# Minibinder substitutions against a Tat pathway signal protein

The target was a Tat pathway signal protein from a Gammaproteobacteria bacterium.

Target sequence: MSSRRTFIKQSGVALSYILGGAHVLMTPAAAREREIALQVFSKTEVLTLEALADAIVPGAQKAGICHFLDHHLAQAAEDCLLMIKYMGLANQAYPDFYQTGIENARIHAFNQFGKSWAELNPADSAILLDEMANDRIATWKGAPASFFFFVLRSDAADLVYGTEEGFAKIGVPYAAHIAPKSSW

Starting binder: MKLKLKRKGKMDSEFFHQVFKQAKENLGDDADALREALREEGLSEEDVEMLAKGFEWIIKIVFNR

The predicted pose of the binder on its target:
């Protein structure tokens, strides 16, 4: 196989986490199951991020999306494997990108349904995802919702399926987009 | 301005890298030029706008606008 297949399914890649004061290699899913302490995300952010990512890419929660993102966001940019490293921003802007998007999504779910993302049924989640993908959230700040959605979906798919199987195959796509003007 | 994008048919991390690297190097802060270049590559209007808006946001962070 060619070197262009160096992209590996991230769910199977062991990362260095701290357990009992020592660095231990384990998958993000294993780190989640063992409740390894996070460096970037708060517990409130985890609640939103897990449910949001899993609504976009089913399986992301069990694959350890929070521990996957947290590990790489705590790295220097040159060691980061996330898509956002290609934005060319200062290192601290990468955690801010994710944390701002998560907070925007949390607030919007509360405003629309009085619920966290973990409490939404699938139909309500689909409504909010469609609004994110189409930039129809007036309270949203920072990076555009559609761009945040794209980046999170990309990183979650990399975790669950690997990059070659990636973006075009993920099931949350354009089916959630609604044609604008057909009033009928 | 032309982007030298590989037309491999998928919006993966390599494509994203090429788009934003070349836009920053060759288009400065001109998101409209990026829109035109992406349309010439055959991307849907939805993808064009999403990427252009992302680029506009990156420019704001870099130039503190």
């Amino acid at each position: 196989m060619s070197s262009r297949r160096t992209f590996i399914k991230q769910s199977g890649v062991a990362l260095s986490y701290i357990l009992g004061g020592a660095h231990v290699l384990m998958t993000p899913a294993a780190a989640r199951e063992r409740e390894i302490a996070l460096q970037v995300f708060s517990k409130t952010e985890v609640l939103t991020l897990e449910a949001l990512a899993d609504a976009i890419v089913p399986g992301a929660q069990k694959a350890g999306i929070c521990h996957f993102l947290d590990h790489h966001l705590a790295q220097a940019a040159e060691d980061c494997l996330l898509m956002i490293k290609y934005m060319g921003l200062a290192n601290q802007a990468y955690p801010d990108f994710y944390q701002t998007g998560i907070e925007n999504a949390r607030i919007h779910a509360f405003n629309q349904f009085g619920k966290s993302w973990a409490e939404l049924n699938p139909a309500d989640s689909a409504i909010l995802l469609d609004e994110m993908a189409n930039d129809r959230i007036a309270t949203w700040k920072g990076a555009p919702a559609s761009f945040f959605f794209f980046v999170l979906r990309s990183d979650a798919a990399d975790l669950v399926y690997g990059t070659e199987e990636g973006f075009a195959k993920i099931g949350v796509p354009y089916a959630a987009h609604i044609a604008p003007k057909s009033s009928w | 301005m032309k982007l030298k994008l590989k037309r491999k048919g998928k919006m993966d991390s390599e494509f994203f890298h090429q788009v934003f690297k070349q836009a920053k190097e060759n288009l400065g802060d001109d998101a409209d030029a990026l829109r035109e270049a992406l349309r010439e590559e055959g991307l849907s209007e939805e993808d064009v706008e999403m990427l252009a808006k992302g680029f506009e946001w990156i420019i704001k962070i870099v130039f503190n606008r």

All structures and binding effects here were computed, not measured.

## Helix 3 and the first loop

Trial 1 made F20V in helix 1 and M50E, K53Y and G54E in helix 3. F20, M50 and G54 bordered target F147, while K53 formed a salt bridge with target D135. What these did, basically, was slash predicted binding. No reliable pose emerged, perhaps because two carboxylates faced a hydrophobic patch.

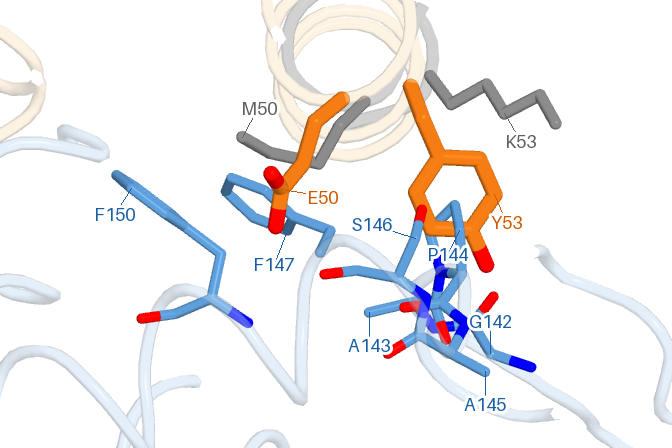
M50E and K53Y overlaid on the parent's pose near target P144, F147 and F150, with old side chains gray, new ones orange and target residues blue. Only one of the repeated predictions is pictured each time, with dashes for its possible hydrogen bonds; a bond that most other predictions lack is treated as absent in the text.

Trial 2 combined K8W, M11E and K24I. In the loop, K8 lacked steady contacts and M11 touched target F150, while K24 in helix 1 hydrogen-bonded to the target's G88 backbone. Predicted binding went down sharply. W8 reached F150, but apparently could not compensate for E11 disengaging and I24 losing the hydrogen bond.

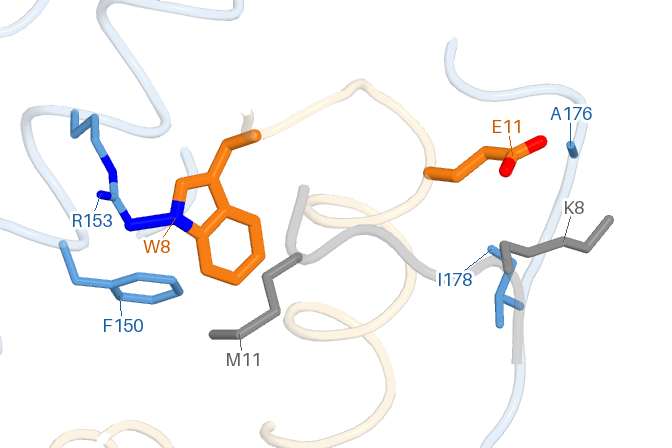
K8W and M11E near target F150, with the parent overlaid on the new pose.

## Helix 1 and its neighbors

Trial 3 made S13A, F16L and K24R. S13 grazed target M83 and Y86, F16 contacted both plus M87, F147 and F150, and K24 bonded to target G88. With these in place, the binder was predicted to outbind the parent, and replaced it. A13 settled against M83 and Y86, L16 retained M83, M87 and F150, and R24 added target W184. Smaller side chains may have allowed closer seating, since binder W57 and I58 now reached target F147.

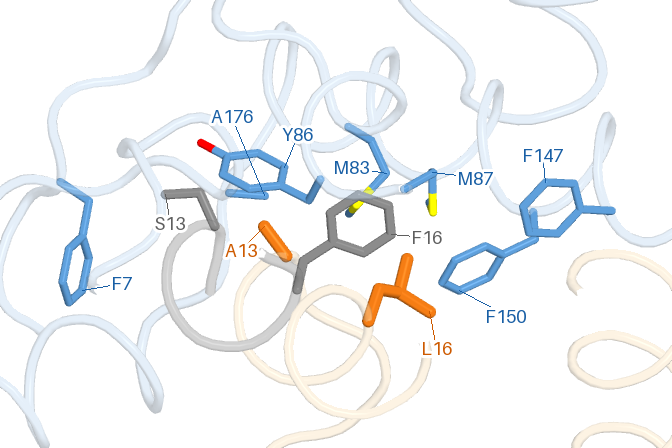
F16L and S13A beside target M83, Y86, M87 and F150.

Trial 4 reverted two of those positions, with A13S and L16F, and added R24P and A52V. A13 and L16 shared target M83, R24 bonded to target G88, and A52 had no steady partner. Once these were in, expected affinity was far lower. S13 lost M83, and P24 disengaged. Proline cannot donate a hydrogen bond and may also have distorted the helix.

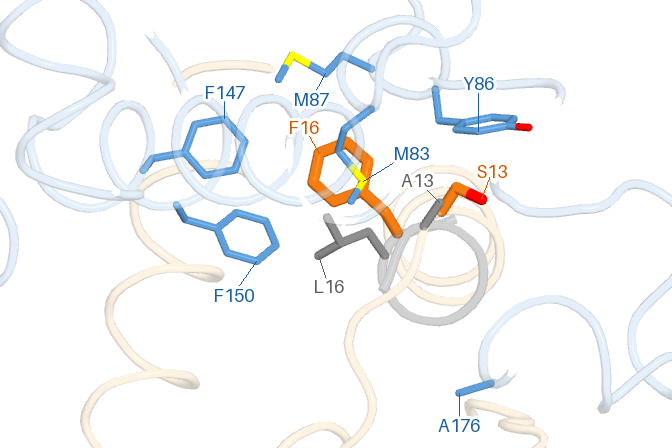
L16F and A13S beside target M83, Y86 and M87.

Trial 5 made H17S, M50I and W57V. H17 hydrogen-bonded to target S182 and W184, M50 lay against target S146, F147 and F150, and W57 spanned target L89, F97, G142 to P144 and F147. The modelling suggested binding would be badly compromised. No dependable pose remained, plausibly because valine could not cover the indole's broad footprint.

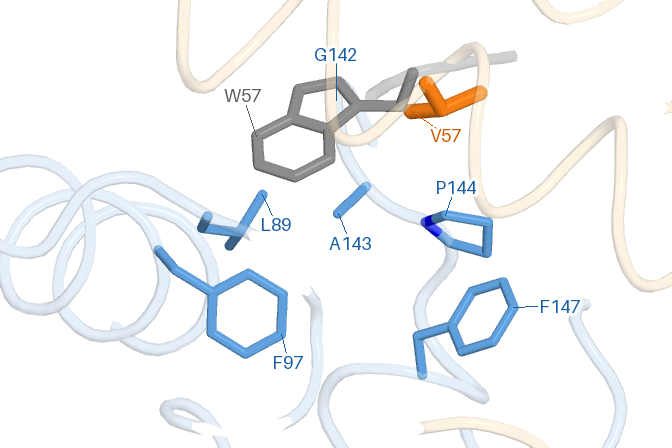
W57V among target L89, F97 and P144.

Trial 6 tried H17Y, F20L and K21E. H17 and K21 met target W184, and F20 touched target M87 and F147. I'd call this set a heavy loser for predicted binding. Y17 moved to target Y86 and P180, L20 kept only M87, and E21 merely brushed target S182. Lost hydrogen bonds from H17 and R24 probably contributed.

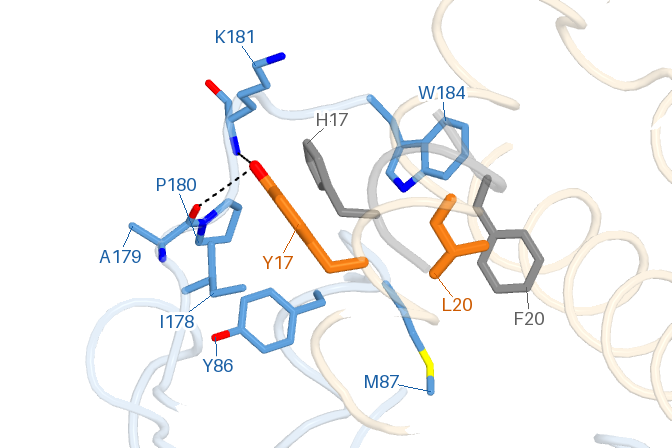
H17Y and F20L near target Y86, M87 and W184.

Trial 7 made D12N, A13I, K21R and I61L. D12 skimmed target M83, while A13, K21 and I61 touched target M83 and Y86, W184, and L89, respectively. Their net effect was to cut predicted binding steeply. N12 and R21 made no steady contacts, I13 lost Y86, and L61 retained L89. Isoleucine's bulk may have displaced helix 1.

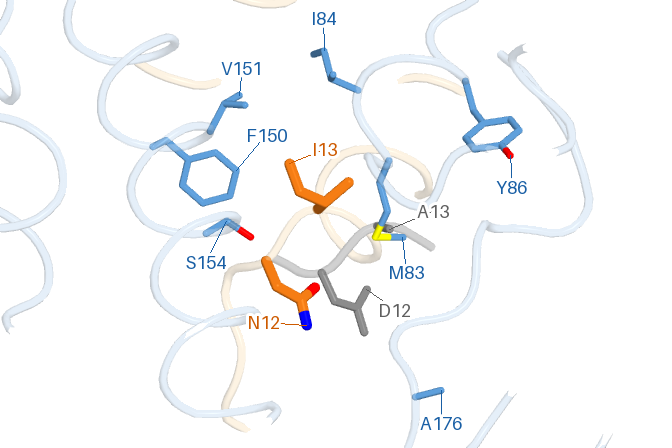
A13I and D12N near target M83 and Y86.

Trial 8 combined H17L, K21F, I58V and I61Y. H17 and K21 adjoined target W184, while I58 and I61 shared target L89. On this combination, predicted binding went down. F21 gained target K181, but L17 traded its hydrogen bonds for packing against target Y86. Neither V58 nor Y61 held L89, suggesting a poorer hydrophobic fit.

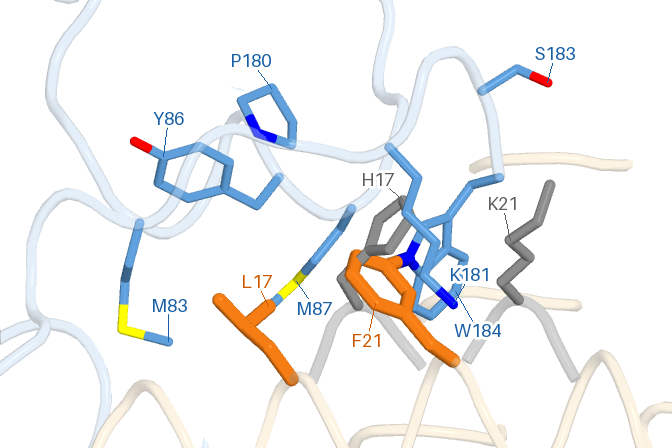
H17L and K21F near target Y86, K181 and W184.

Trial 9 made M11Q, A13V, L16F and F20L, all at residues covering the target's M83, Y86, M87, F147 and F150 surface. With these, the model had the binder underperforming the parent badly. Q11 left F150, V13 left M83, and L20 left F147. F16 reached Y86 and F147, but its larger ring may have hindered close seating.

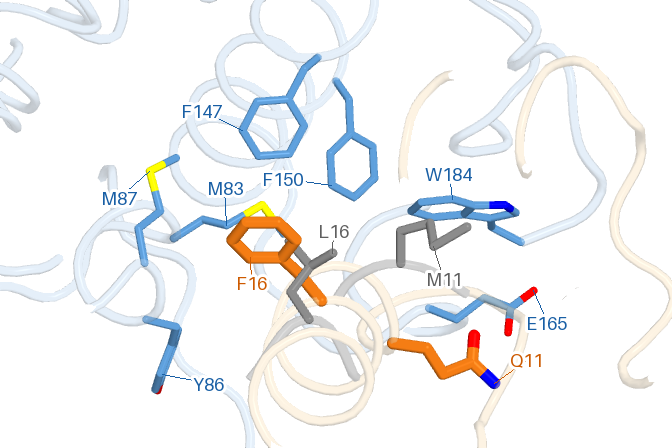
L16F and M11Q near target M83, Y86 and F150.

## Around the target's L89

Trial 10 introduced R7Y, W57D and I61T. R7 had no steady partner, whereas W57 and I61 both rested on target L89. Afterward, computed affinity was much lower, with no trustworthy pose. Placing charged and polar groups against this greasy surface likely carried a desolvation cost.

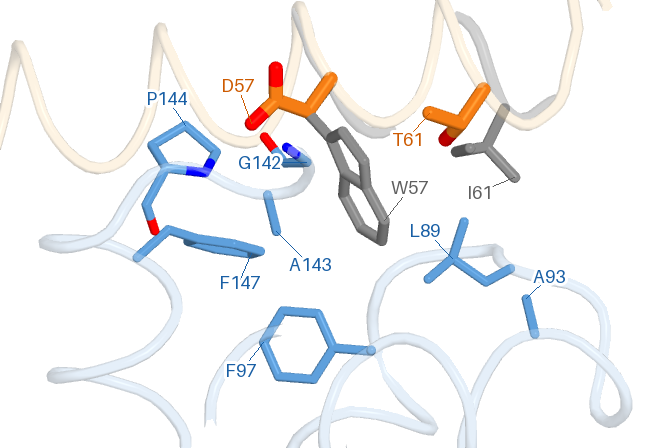
W57D and I61T overlaid on the parent's pose near target L89 and F97.

Trial 11 made K8Y, M11H, H17N and V62S. K8 was free of the target, M11 touched target F150, H17 bonded to target S182 and W184, and V62 skimmed target G88 and L89. Binding, as modelled, would probably be weakened. N17 formed a backbone hydrogen bond with target Y86, but Y8, H11 and S62 lacked steady contacts, so lost nonpolar packing may have mattered.

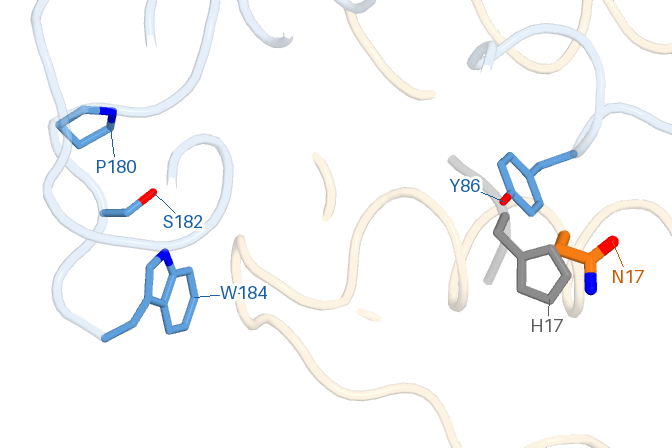
H17N near target Y86, S182 and W184.

Trial 12 made G54A, V62L, F63K and R65Q. G54 grazed target P144 and F147, V62 skimmed target G88 and L89, and the others lacked steady contacts. I'd call this a winner for predicted binding, and it became the parent. A54 packed against F147, L62 against L89, and Q65 against target A90. Filling small gaps perhaps outweighed losing R24's hydrogen bond and the F147 contacts of W57 and I58.

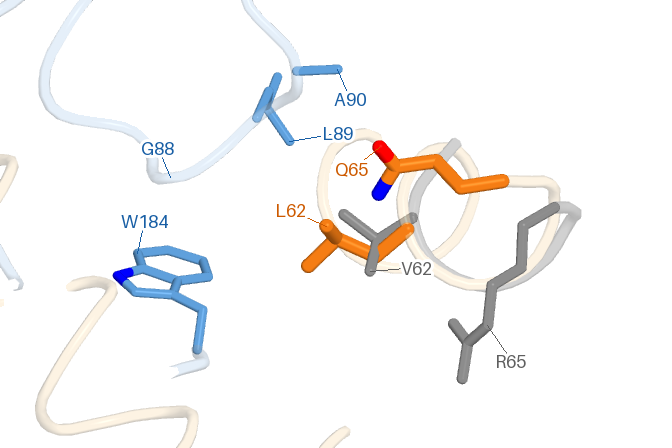
V62L and R65Q beside target G88, L89 and A90.

## The target's M87 and P144 patches

Trial 13 combined R7F, F20Y, N26K and I61V. F20 touched target M87, I61 touched target L89, and the others had no steady partners. What this did was boost predicted binding, making it the parent. Y20 and V61 kept the same partners, while F7 and K26 gained none, so the substituted residues' contacts did not explain the gain. Elsewhere, R24 recovered its bond to target G88, and W57 reached target I84.

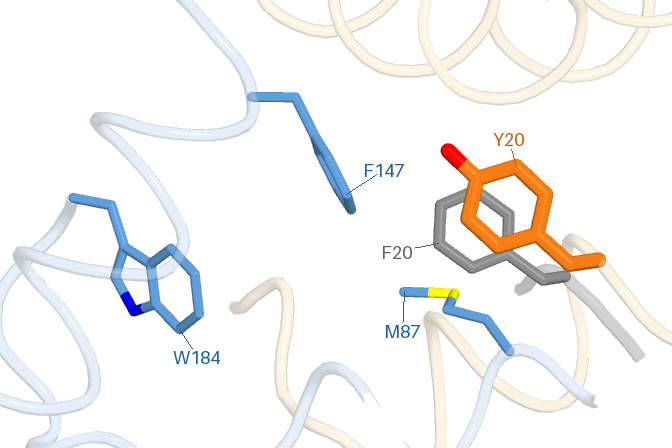
F20Y near target M87, F147 and W184.

Trial 14 made H17N, R24E, L51K and K53V. H17 now bonded to the target's Y86 backbone and R24 to its M87 and G88 backbone. L51 grazed target F147, and K53 paired with target D135. Here, predicted binding plummeted, leaving no credible pose. Likely causes included glutamate's inability to donate arginine's hydrogen bonds and the removal of the salt bridge.

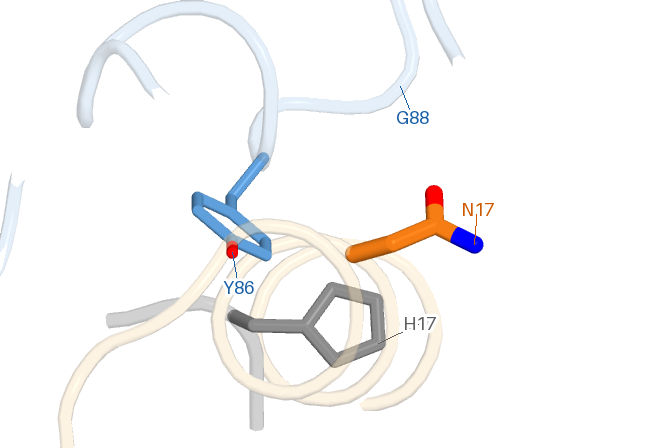
H17N overlaid on the parent's pose near target Y86 and G88.

Trial 15 tried A13G, K53F, A54Q and L62F. The old residues contacted target Y86, D135 and P144, F147, and L89, respectively. With these in place, the binder was predicted to fall far short of the parent. No pose was convincing. F53 could not form the salt bridge, and Q54 may have crowded F147.

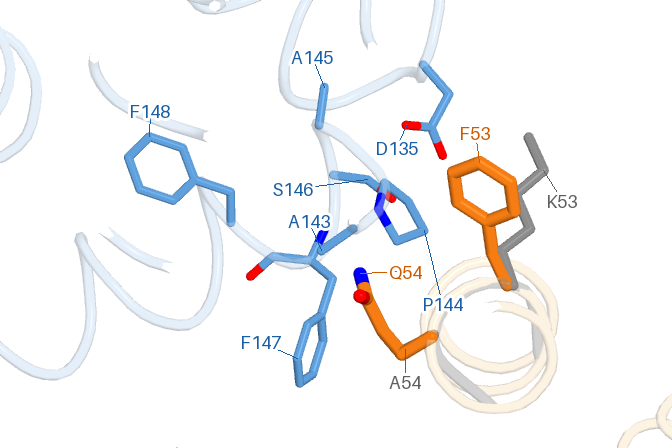
K53F and A54Q overlaid on the parent's pose near target D135, P144 and F147.

## The whole interface

The best design came from trial 13 and carried the substitutions of trials 3, 12 and 13. It had a confidently modelled interface and was predicted to bind far better than the start.

Final binder: MKLKLKFKGKMDAEFLHQVYKQAREKLGDDADALREALREEGLSEEDVEMLAKAFEWIIKVLKNQ

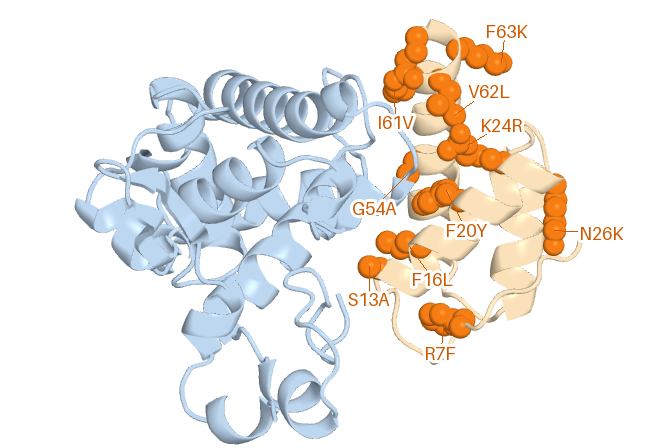
The final complex, with the target pale blue, the binder pale orange and side chains differing from the start as orange spheres.

Substitutions always came in groups, so individual preferences remained inferences. The predictions favored hydrophobic coverage of target M83, M87, L89, F147 and F150. Binder W57 provided the broadest contact, supported by M11, L16, M50, I58, V61 and L62, with an aromatic residue at 20 and small alanines at 13 and 54. Around that core, they favored K53 opposite target D135, and H17 and R24 hydrogen-bonding to the target's Y86 to G88 backbone.

The predictions argued against polar replacements for M11, M50 or W57, residues larger than alanine at 13 or 54, proline or glutamate at 24, and giving up the positive charge at 53.